The target is a MobA-like NTP transferase domain-containing protein.

Target sequence: MLDAVILAGGSSSRFGSNKMLYPVDGIPMAAKVAQNMNDLGTVLLIGASVDDAKLISIETYSGPNEGQGPLGALVDALDNSNAEFLLVSPCDTPFFEKQDFSKLIEELGPETDVAVARDERNHWLLSCWRISTSLKHLEIMFSQGERAIHRAVVGLRIVEVQFSEGKTRNINTQIDLSN

Starting minibinder sequence: SEEMAREFAEALKRAGLLDESYEFDSLDDLIEFAYDDGFSKEDALEVIEENGADWDKEDFEEWWDSQ

Predicted starting complex, target first:
């Protein structure tokens, strides 16, 4: 069993508007991302406003760590799920398609805790997590004050799954859409 | 300053957080990487203190705080 989440708590100020609702190919960006995940698991937004979530007809959840950065959002998402695995995406990577998410899931074997999308760097928010082992670990790290994901994952069994930059490209400004 | 951004990117490579082949196309790309990972100012200082070569603390802090 697998649940899916879209982390909606990004910096909209850098984009100049609400990034998750900005249209990509005629639909809101977060809805485009959700379309790439829908057949793999039930999609939940993390940290979106109720009004914004309603506009794209996807439920939102805000946990106790709201406003404490992406690690806090990840911990909240892991803790909220009753599934075995959690599939994670930010709201601004519309080019990461269903087959790319399927690859992350396939590479997360019984000896690993997290599969992370990698190009020239790890994209910790494009990832699939074994909840039972990763939640306990990340909760401890977060409770001790850790906020950086690359440090919080030290001690987990990680598989880095290679992708081209075109698949992992995020949209940070309206200029990014022309590239 | 752009110099501090470049030194931070090189420090990230030396720390193993970016591949040596990483090319810094824009300041926005570097900042988005740091933001998405949850880097605090203290985290960034630790990386550049451990891995930076030609940097200045006050210039780096001013650059970071302006982002």
């Amino acid at each position: 069993m697998l649940d899916a989440v879209i982390l909606a708590g990004g910096s909209s100020s850098r984009f100049g508007s609400n990034k998750m609702l900005y249209p990509v190919d005629g639909i809101p960006m977060a809805a485009k991302v959700a379309q790439n995940m829908n057949d793999l698991g039930t999609v939940l937004l993390i940290g979106a406003s109720v009004d914004d979530a309603k506009l794209i007809s996807i439920e939102t959840y805000s946990g106790p760590n709201e406003g404490q950065g992406p690690l806090g959002a990840l911990v909240d998402a892991l803790d909220n799920s009753n599934a075995e695995f959690l599939l994670v995406s930010p709201c601004d990577t519309p080019f990461f398609e269903k087959q790319d998410f399927s690859k992350l899931i396939e590479e997360l074997g019984p000896e690993t805790d997290v599969a992370v999308a990698r190009d020239e760097r790890n994209h910790w928010l494009l990832s699939c997590w074994r909840i039972s082992t990763s939640l306990k670990h990340l909760e401890i790290m977060f409770s001790q004050g850790e906020r950086a994901i690359h440090r919080a994952v030290v001690g987990l069994r990680i598989v880095e799954v290679q992708f081209s930059e075109g698949k992992t490209r995020n949209i940070n400004t309206q200029i990014d859409l022309s590239n | 300053s752009e110099e501090m951004a470049r030194e931070f990117a090189e420090a990230l490579k030396r720390a193993g957080l970016l591949d040596e082949s990483y090319e810094f196309d824009s300041l926005d790309d570097l900042i988005e990487f740091a933001y998405d990972d949850g880097f605090s100012k203290e985290d960034a200082l630790e990386v550049i203190e451990e891995n930076g070569a030609d940097w200045d603390k006050e210039d780096f802090e001013e650059w970071w705080d302006s982002q």

All structures and binding effects described here are computed predictions, not measurements.

## Trial 1: Asp28 and Phe39

Grafting Asp28→Leu/Phe39→Tyr onto the starting design loosens its predicted grip. Asp28, in the binder's second helix, forms a salt bridge with target Arg14, while loop residue Phe39 rests against target His150. The variant cannot be placed reliably. Leucine's missing charge may be responsible, though tyrosine's added hydroxyl could also matter. The starting design remains the incumbent.

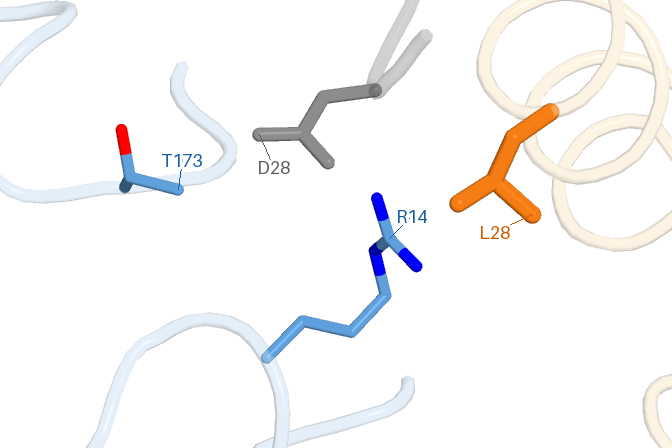
Asp28→Leu overlaid on the incumbent's pose, with the old side chain gray, the new one orange, and target Arg14 and Thr173 blue. The close-ups each come from a single predicted structure, whose polar contacts are dashed; the discussion ignores those that don't recur across predictions.

## Trial 2: Ile31 and Tyr35

Ile31→Met/Tyr35→Glu, in the binder's second helix, greatly strengthens predicted binding. Met31 lies against target Arg14, as isoleucine did. Whereas Tyr35 only grazes target Pro70, Glu35 forms a salt bridge with Arg14. Binder Ser21 and Asp29 also gain hydrogen bonds to target Glu120 and Asn172, respectively. The new charge pair is a plausible cause, but neither mutation is tested alone. Both are carried forward.

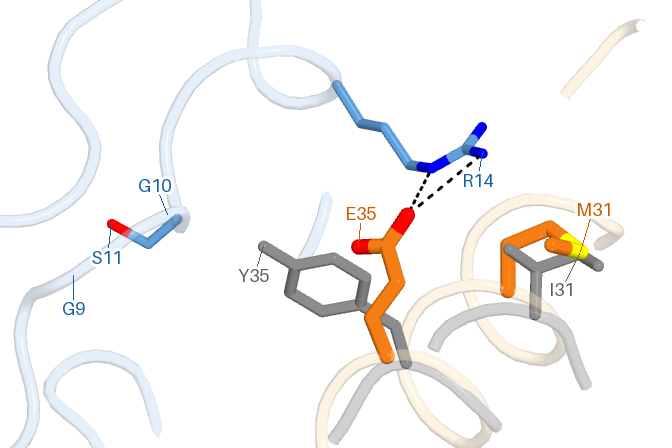
Ile31→Met/Tyr35→Glu beside target Gly10, Ser11 and Arg14.

## Trial 3: Glu35 and Asp36

The predicted effect of Glu35→Gln/Asp36→Leu on binding, judged against the incumbent, is a large reduction. Glutamine removes the charge that pairs with target Arg14, and leucine replaces the small acid lying against target Leu125. No dependable pose emerges to show which change matters more, and the incumbent stands.

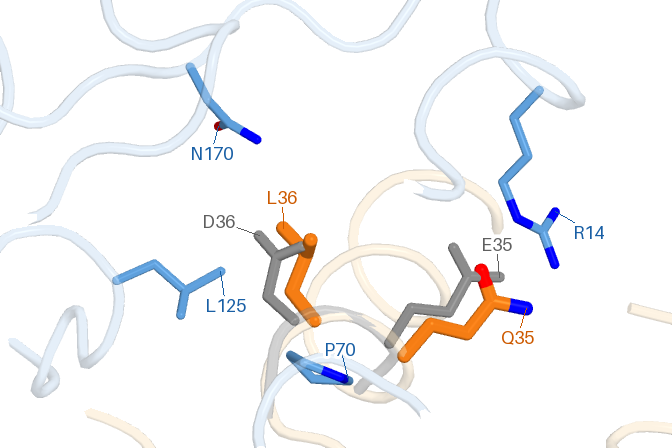
Glu35→Gln/Asp36→Leu overlaid on the incumbent's pose near target Arg14, Pro70 and Leu125.

## Trial 4: Met31 and Phe33

Introducing Met31→Glu/Phe33→Trp sharply loosens the incumbent's modelled grip. Met31 and Phe33, both in the second helix, offer nonpolar surfaces to target Arg14 and Arg121, respectively. Glutamate might pair with arginine, but may be a poorer packing partner than methionine. With the variant's placement uncertain, its effect cannot be separated from tryptophan's, and the pair is discarded.

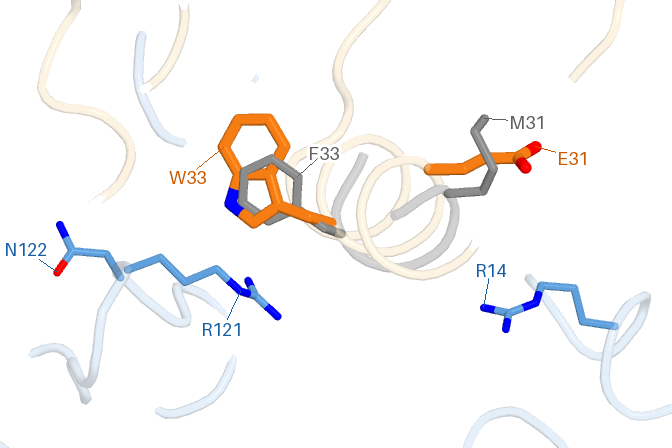
Met31→Glu/Phe33→Trp with target Arg14, Arg121 and Asn122.

## Trial 5: Phe33 and Asp37

Phe33→Glu/Asp37→Phe in the binder greatly weakens computed binding. In the incumbent's second helix, Asp37 shares a backbone hydrogen bond with target Ile149 and bonds to both the backbone and side chain of target His150. Phenylalanine's ring cannot replace a carboxylate's hydrogen bonds, while Glu33 gives up the aromatic contact with target Arg121. Either loss could explain the lack of a reliable pose. Neither mutation is kept.

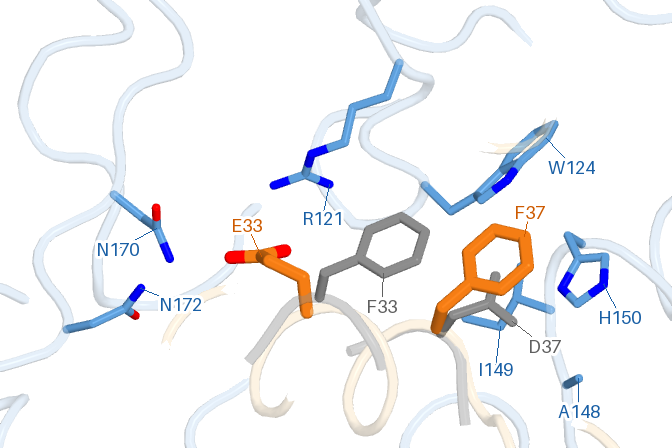
Phe33→Glu/Asp37→Phe overlaid on the incumbent's pose near target Arg121, Ile149 and His150.

## Trial 6: Phe33 and Asp36

The effect of Phe33→Glu/Asp36→Met is a steep fall in predicted binding. The ring against target Arg121 is again removed, and a longer, nonpolar side chain replaces the aspartate beside target Leu125. Glutamate near arginine and methionine near leucine look complementary, yet no convincing complex results, suggesting that local shape matters too. The incumbent is unchanged.

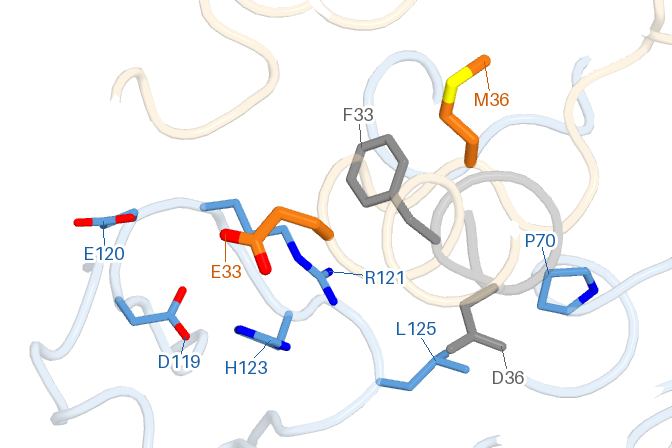
Phe33→Glu/Asp36→Met overlaid on the incumbent's pose near target Pro70, Arg121 and Leu125.

## Trial 7: Asp36 and Gly38

Grafting Asp36→Ala/Gly38→His onto the incumbent greatly loosens its expected hold. Alanine shortens the side chain that meets target Leu125. Gly38, in the loop after the second helix, only brushes target Pro70, Arg147 and Ala148, and histidine might crowd them or strain the loop. Without a trustworthy pose this remains conjecture. Both mutations are dropped.

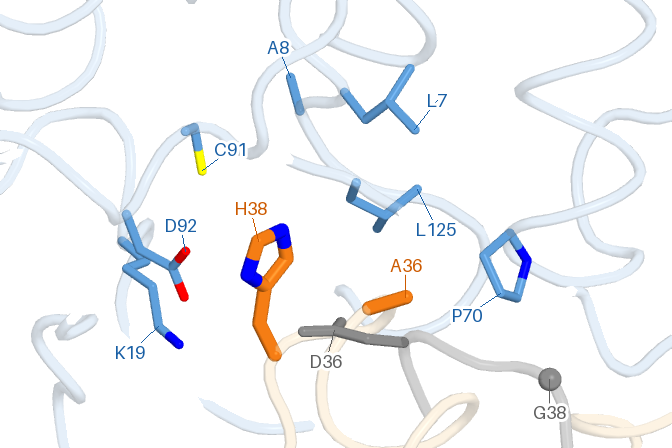
Asp36→Ala/Gly38→His with target Lys19, Pro70, Asp92 and Leu125.

## Trial 8: Asp19 and Asp43

Asp19→Glu/Asp43→Glu, which lengthens two binder acids, weakens predicted binding. Loop residue 19 keeps its salt bridge with target Arg118 and its backbone hydrogen bond with target Glu120. Residue 43, in the third helix, still pairs with target Arg151 near the like-charged Glu146, and now bonds to the backbone of target Arg147 and Ala148.

Elsewhere, binder Ser21 loses its bond to target Glu120, and binder Asp37 its packing against target Ile149. Such losses may outweigh the gains, though the contacts give no clear explanation. The incumbent stays.

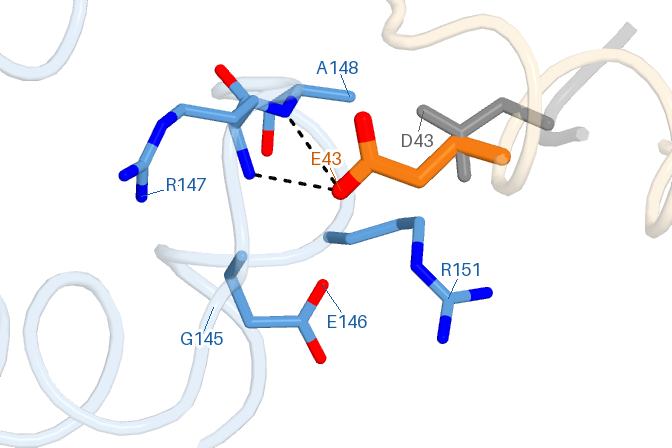
Asp43→Glu beside target Glu146, Arg147, Ala148 and Arg151.

## Trial 9: Phe33 and Asp37

Judged against the incumbent, Phe33→Glu/Asp37→Lys brings a large reduction in computed binding. Lysine cannot accept hydrogen bonds as Asp37 can at target His150, and the aromatic contact with target Arg121 is removed as well. Both changes may contribute, but the variant has no settled placement. It is set aside.

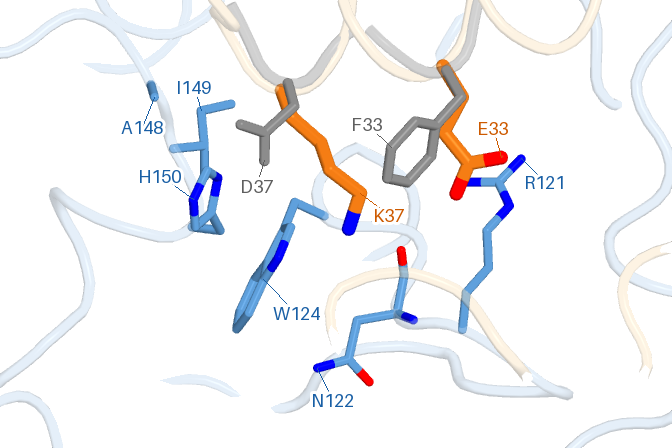
Phe33→Glu/Asp37→Lys overlaid on the incumbent's pose near target Arg121, Ile149 and His150.

## Trial 10: Leu18 and Phe33

Adding Leu18→Gly/Phe33→His to the incumbent severely loosens its predicted grip. Loop residue Leu18 and helical Phe33 both lean on target Arg121. Glycine deletes one side chain and histidine makes the other smaller and more polar, probably eroding the surface against which the arginine lies. The pose becomes uncertain, and neither mutation is retained.

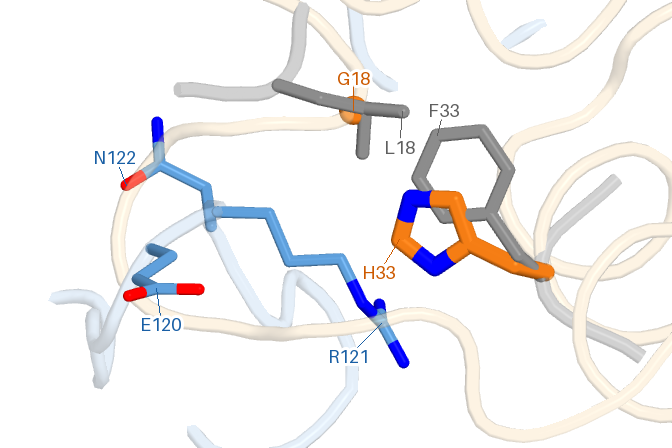
Leu18→Gly/Phe33→His overlaid on the incumbent's pose near target Glu120, Arg121 and Asn122.

## Trial 11: Asp37 and Phe39

Asp37→Gly/Phe39→His in the binder greatly weakens modelled binding. Both original residues contact target His150. Glycine removes the hydrogen-bonding carboxylate and may destabilize the helix, while histidine offers a more polar packing surface. No reliable pose is available to distinguish these effects, and the incumbent remains.

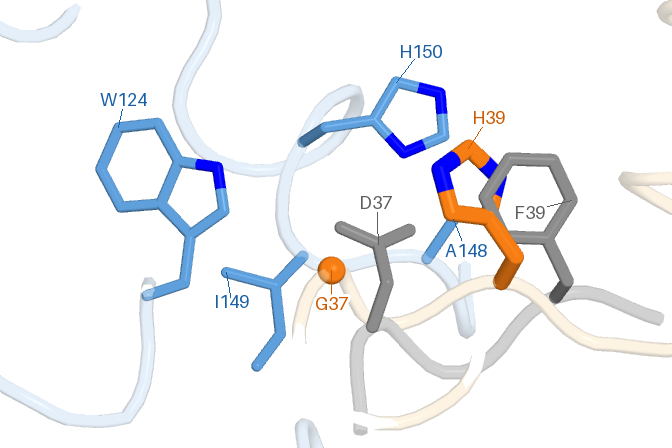
Asp37→Gly/Phe39→His with target Trp124, Ile149 and His150.

## Trial 12: Leu18 and Glu49

The predicted effect of Leu18→Phe/Glu49→Gln on binding is an improvement. Phe18 keeps leucine's contact with target Arg121, and an aromatic face can interact favorably with arginine's flat, charged group. Binder Glu32 gains a hydrogen bond to target Asn170, while binder Tyr22 loses contact with Arg121.

Position 49, in the third helix, has no persistent target contact before or after. Phe18 is thus the likelier contributor, although removing a negative charge could act indirectly. This variant becomes the incumbent.

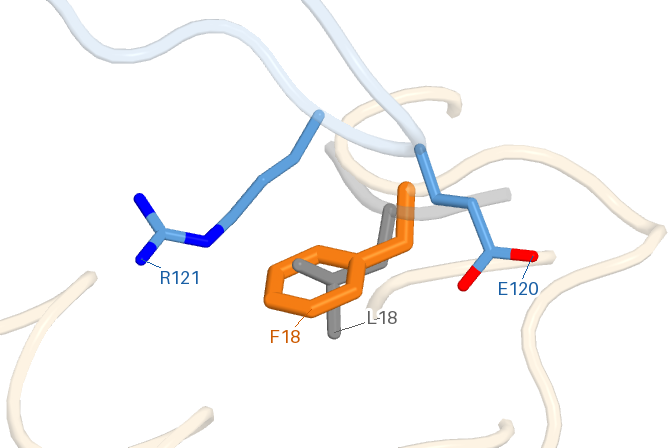
Leu18→Phe beside target Glu120 and Arg121.

## Trial 13: Glu23 and Phe33

Grafting Glu23→Ala/Phe33→Ala onto the new incumbent greatly loosens its computed grip. Loop residue 23 only skims target Glu120 in either form. Ala33 still touches target Arg121, but a methyl group offers far less surface than a ring, making this the more probable source of the loss. The pair is rejected.

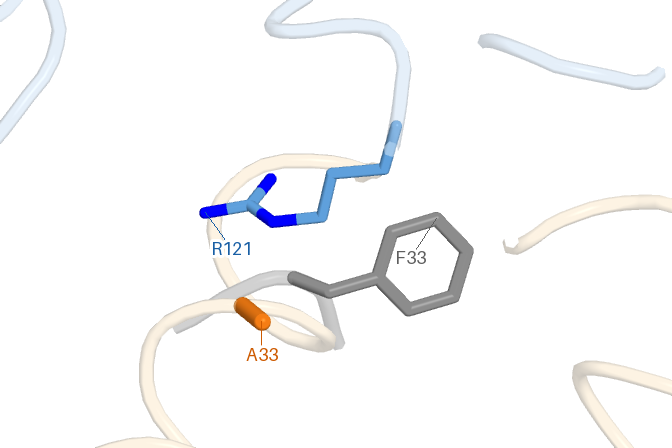
Phe33→Ala beside target Arg121.

## Trial 14: Glu32 and Phe33

Glu32→Lys/Phe33→Trp, in the binder's second helix, strengthens predicted binding. Glu32 sits near the like charge of target Asp92; lysine turns that encounter into a salt bridge and still lies against target Asn170, though the hydrogen bond there is lost. Trp33 preserves packing against target Arg121 and adds a hydrogen bond to the backbone of target Asn122. Binder Tyr22 regains its contacts with Arg121, while binder Asp37 loses some with target Ala148 and Ile149.

Either mutation could supply the gain, and both are carried forward. Tryptophan's acceptance here suggests that Glu31 is the liability in trial 4, although the surrounding sequences differ.

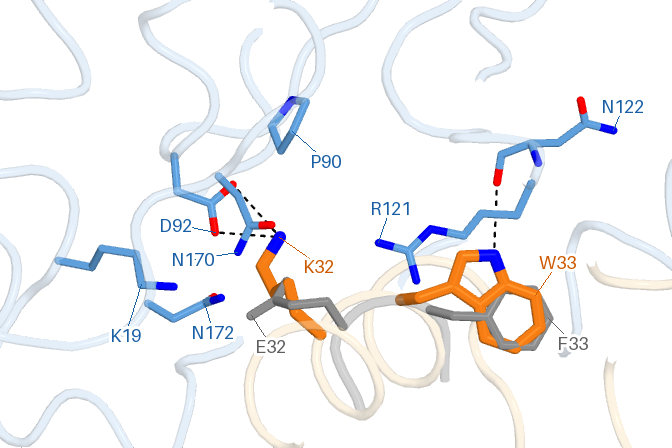
Glu32→Lys/Phe33→Trp with target Asp92, Arg121, Asn122 and Asn170.

## Trial 15: Lys32 and Trp33

Relative to the incumbent, Lys32→Tyr/Trp33→Thr produces a large reduction in expected binding. Tyrosine lacks the charge to pair with target Asp92, and threonine has no ring to lay against target Arg121. Both losses plausibly contribute, but the variant cannot be positioned with confidence. The incumbent is retained.

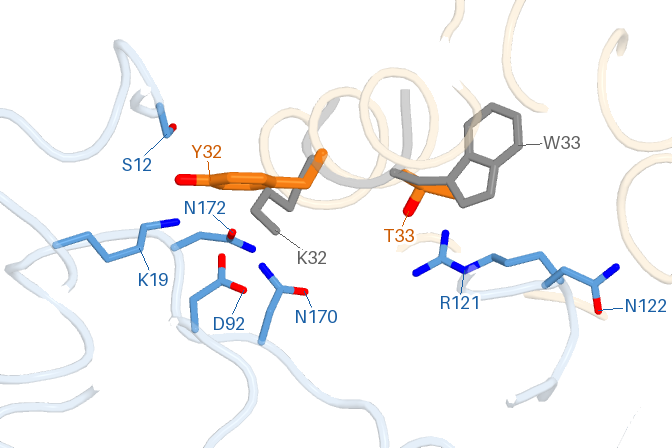
Lys32→Tyr/Trp33→Thr overlaid on the incumbent's pose near target Asp92, Arg121 and Asn122.

## What the predictions favor

The best design comes from trial 14 and is predicted to bind far better than the start. It carries Leu18→Phe/Ile31→Met/Glu32→Lys/Phe33→Trp/Tyr35→Glu/Glu49→Gln.

Final sequence: SEEMAREFAEALKRAGLFDESYEFDSLDDLMKWAEDDGFSKEDALEVIQENGADWDKEDFEEWWDSQ

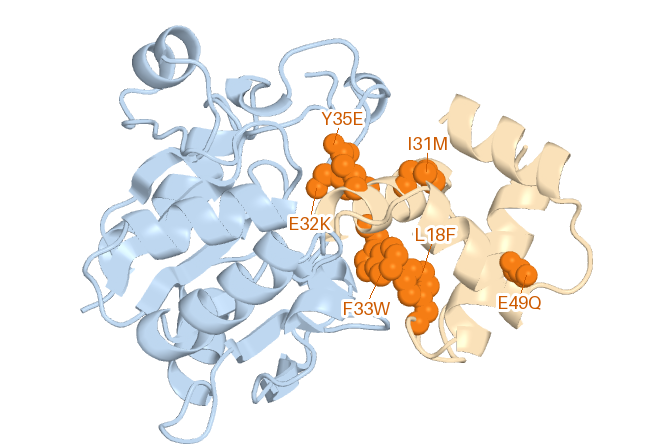
The final complex, with the target pale blue, the binder pale orange and the side chains that differ from the start as orange spheres.

The predictions favor aromatic residues at binder positions 18 and 33 around target Arg121, and aspartate at 37 with nonpolar Leu17 and Phe39 around target His150. They also favor locally matched charges: lysine at 32 for target Asp92, and aspartates at 19, 28 and 43 for target Arg118, Arg14 and Arg151, respectively. Binder Met31 and Glu35 are favored together, although their contacts with Arg14 are not evident in the final model.

Because all mutations come in pairs, preferences at single positions are inferences. Within that limit, the predictions argue against small or polar replacements at 33, against giving up the acids at 28 and 35 to 37, and against assuming that a longer acid or a better-looking chemical match will improve on an existing fit.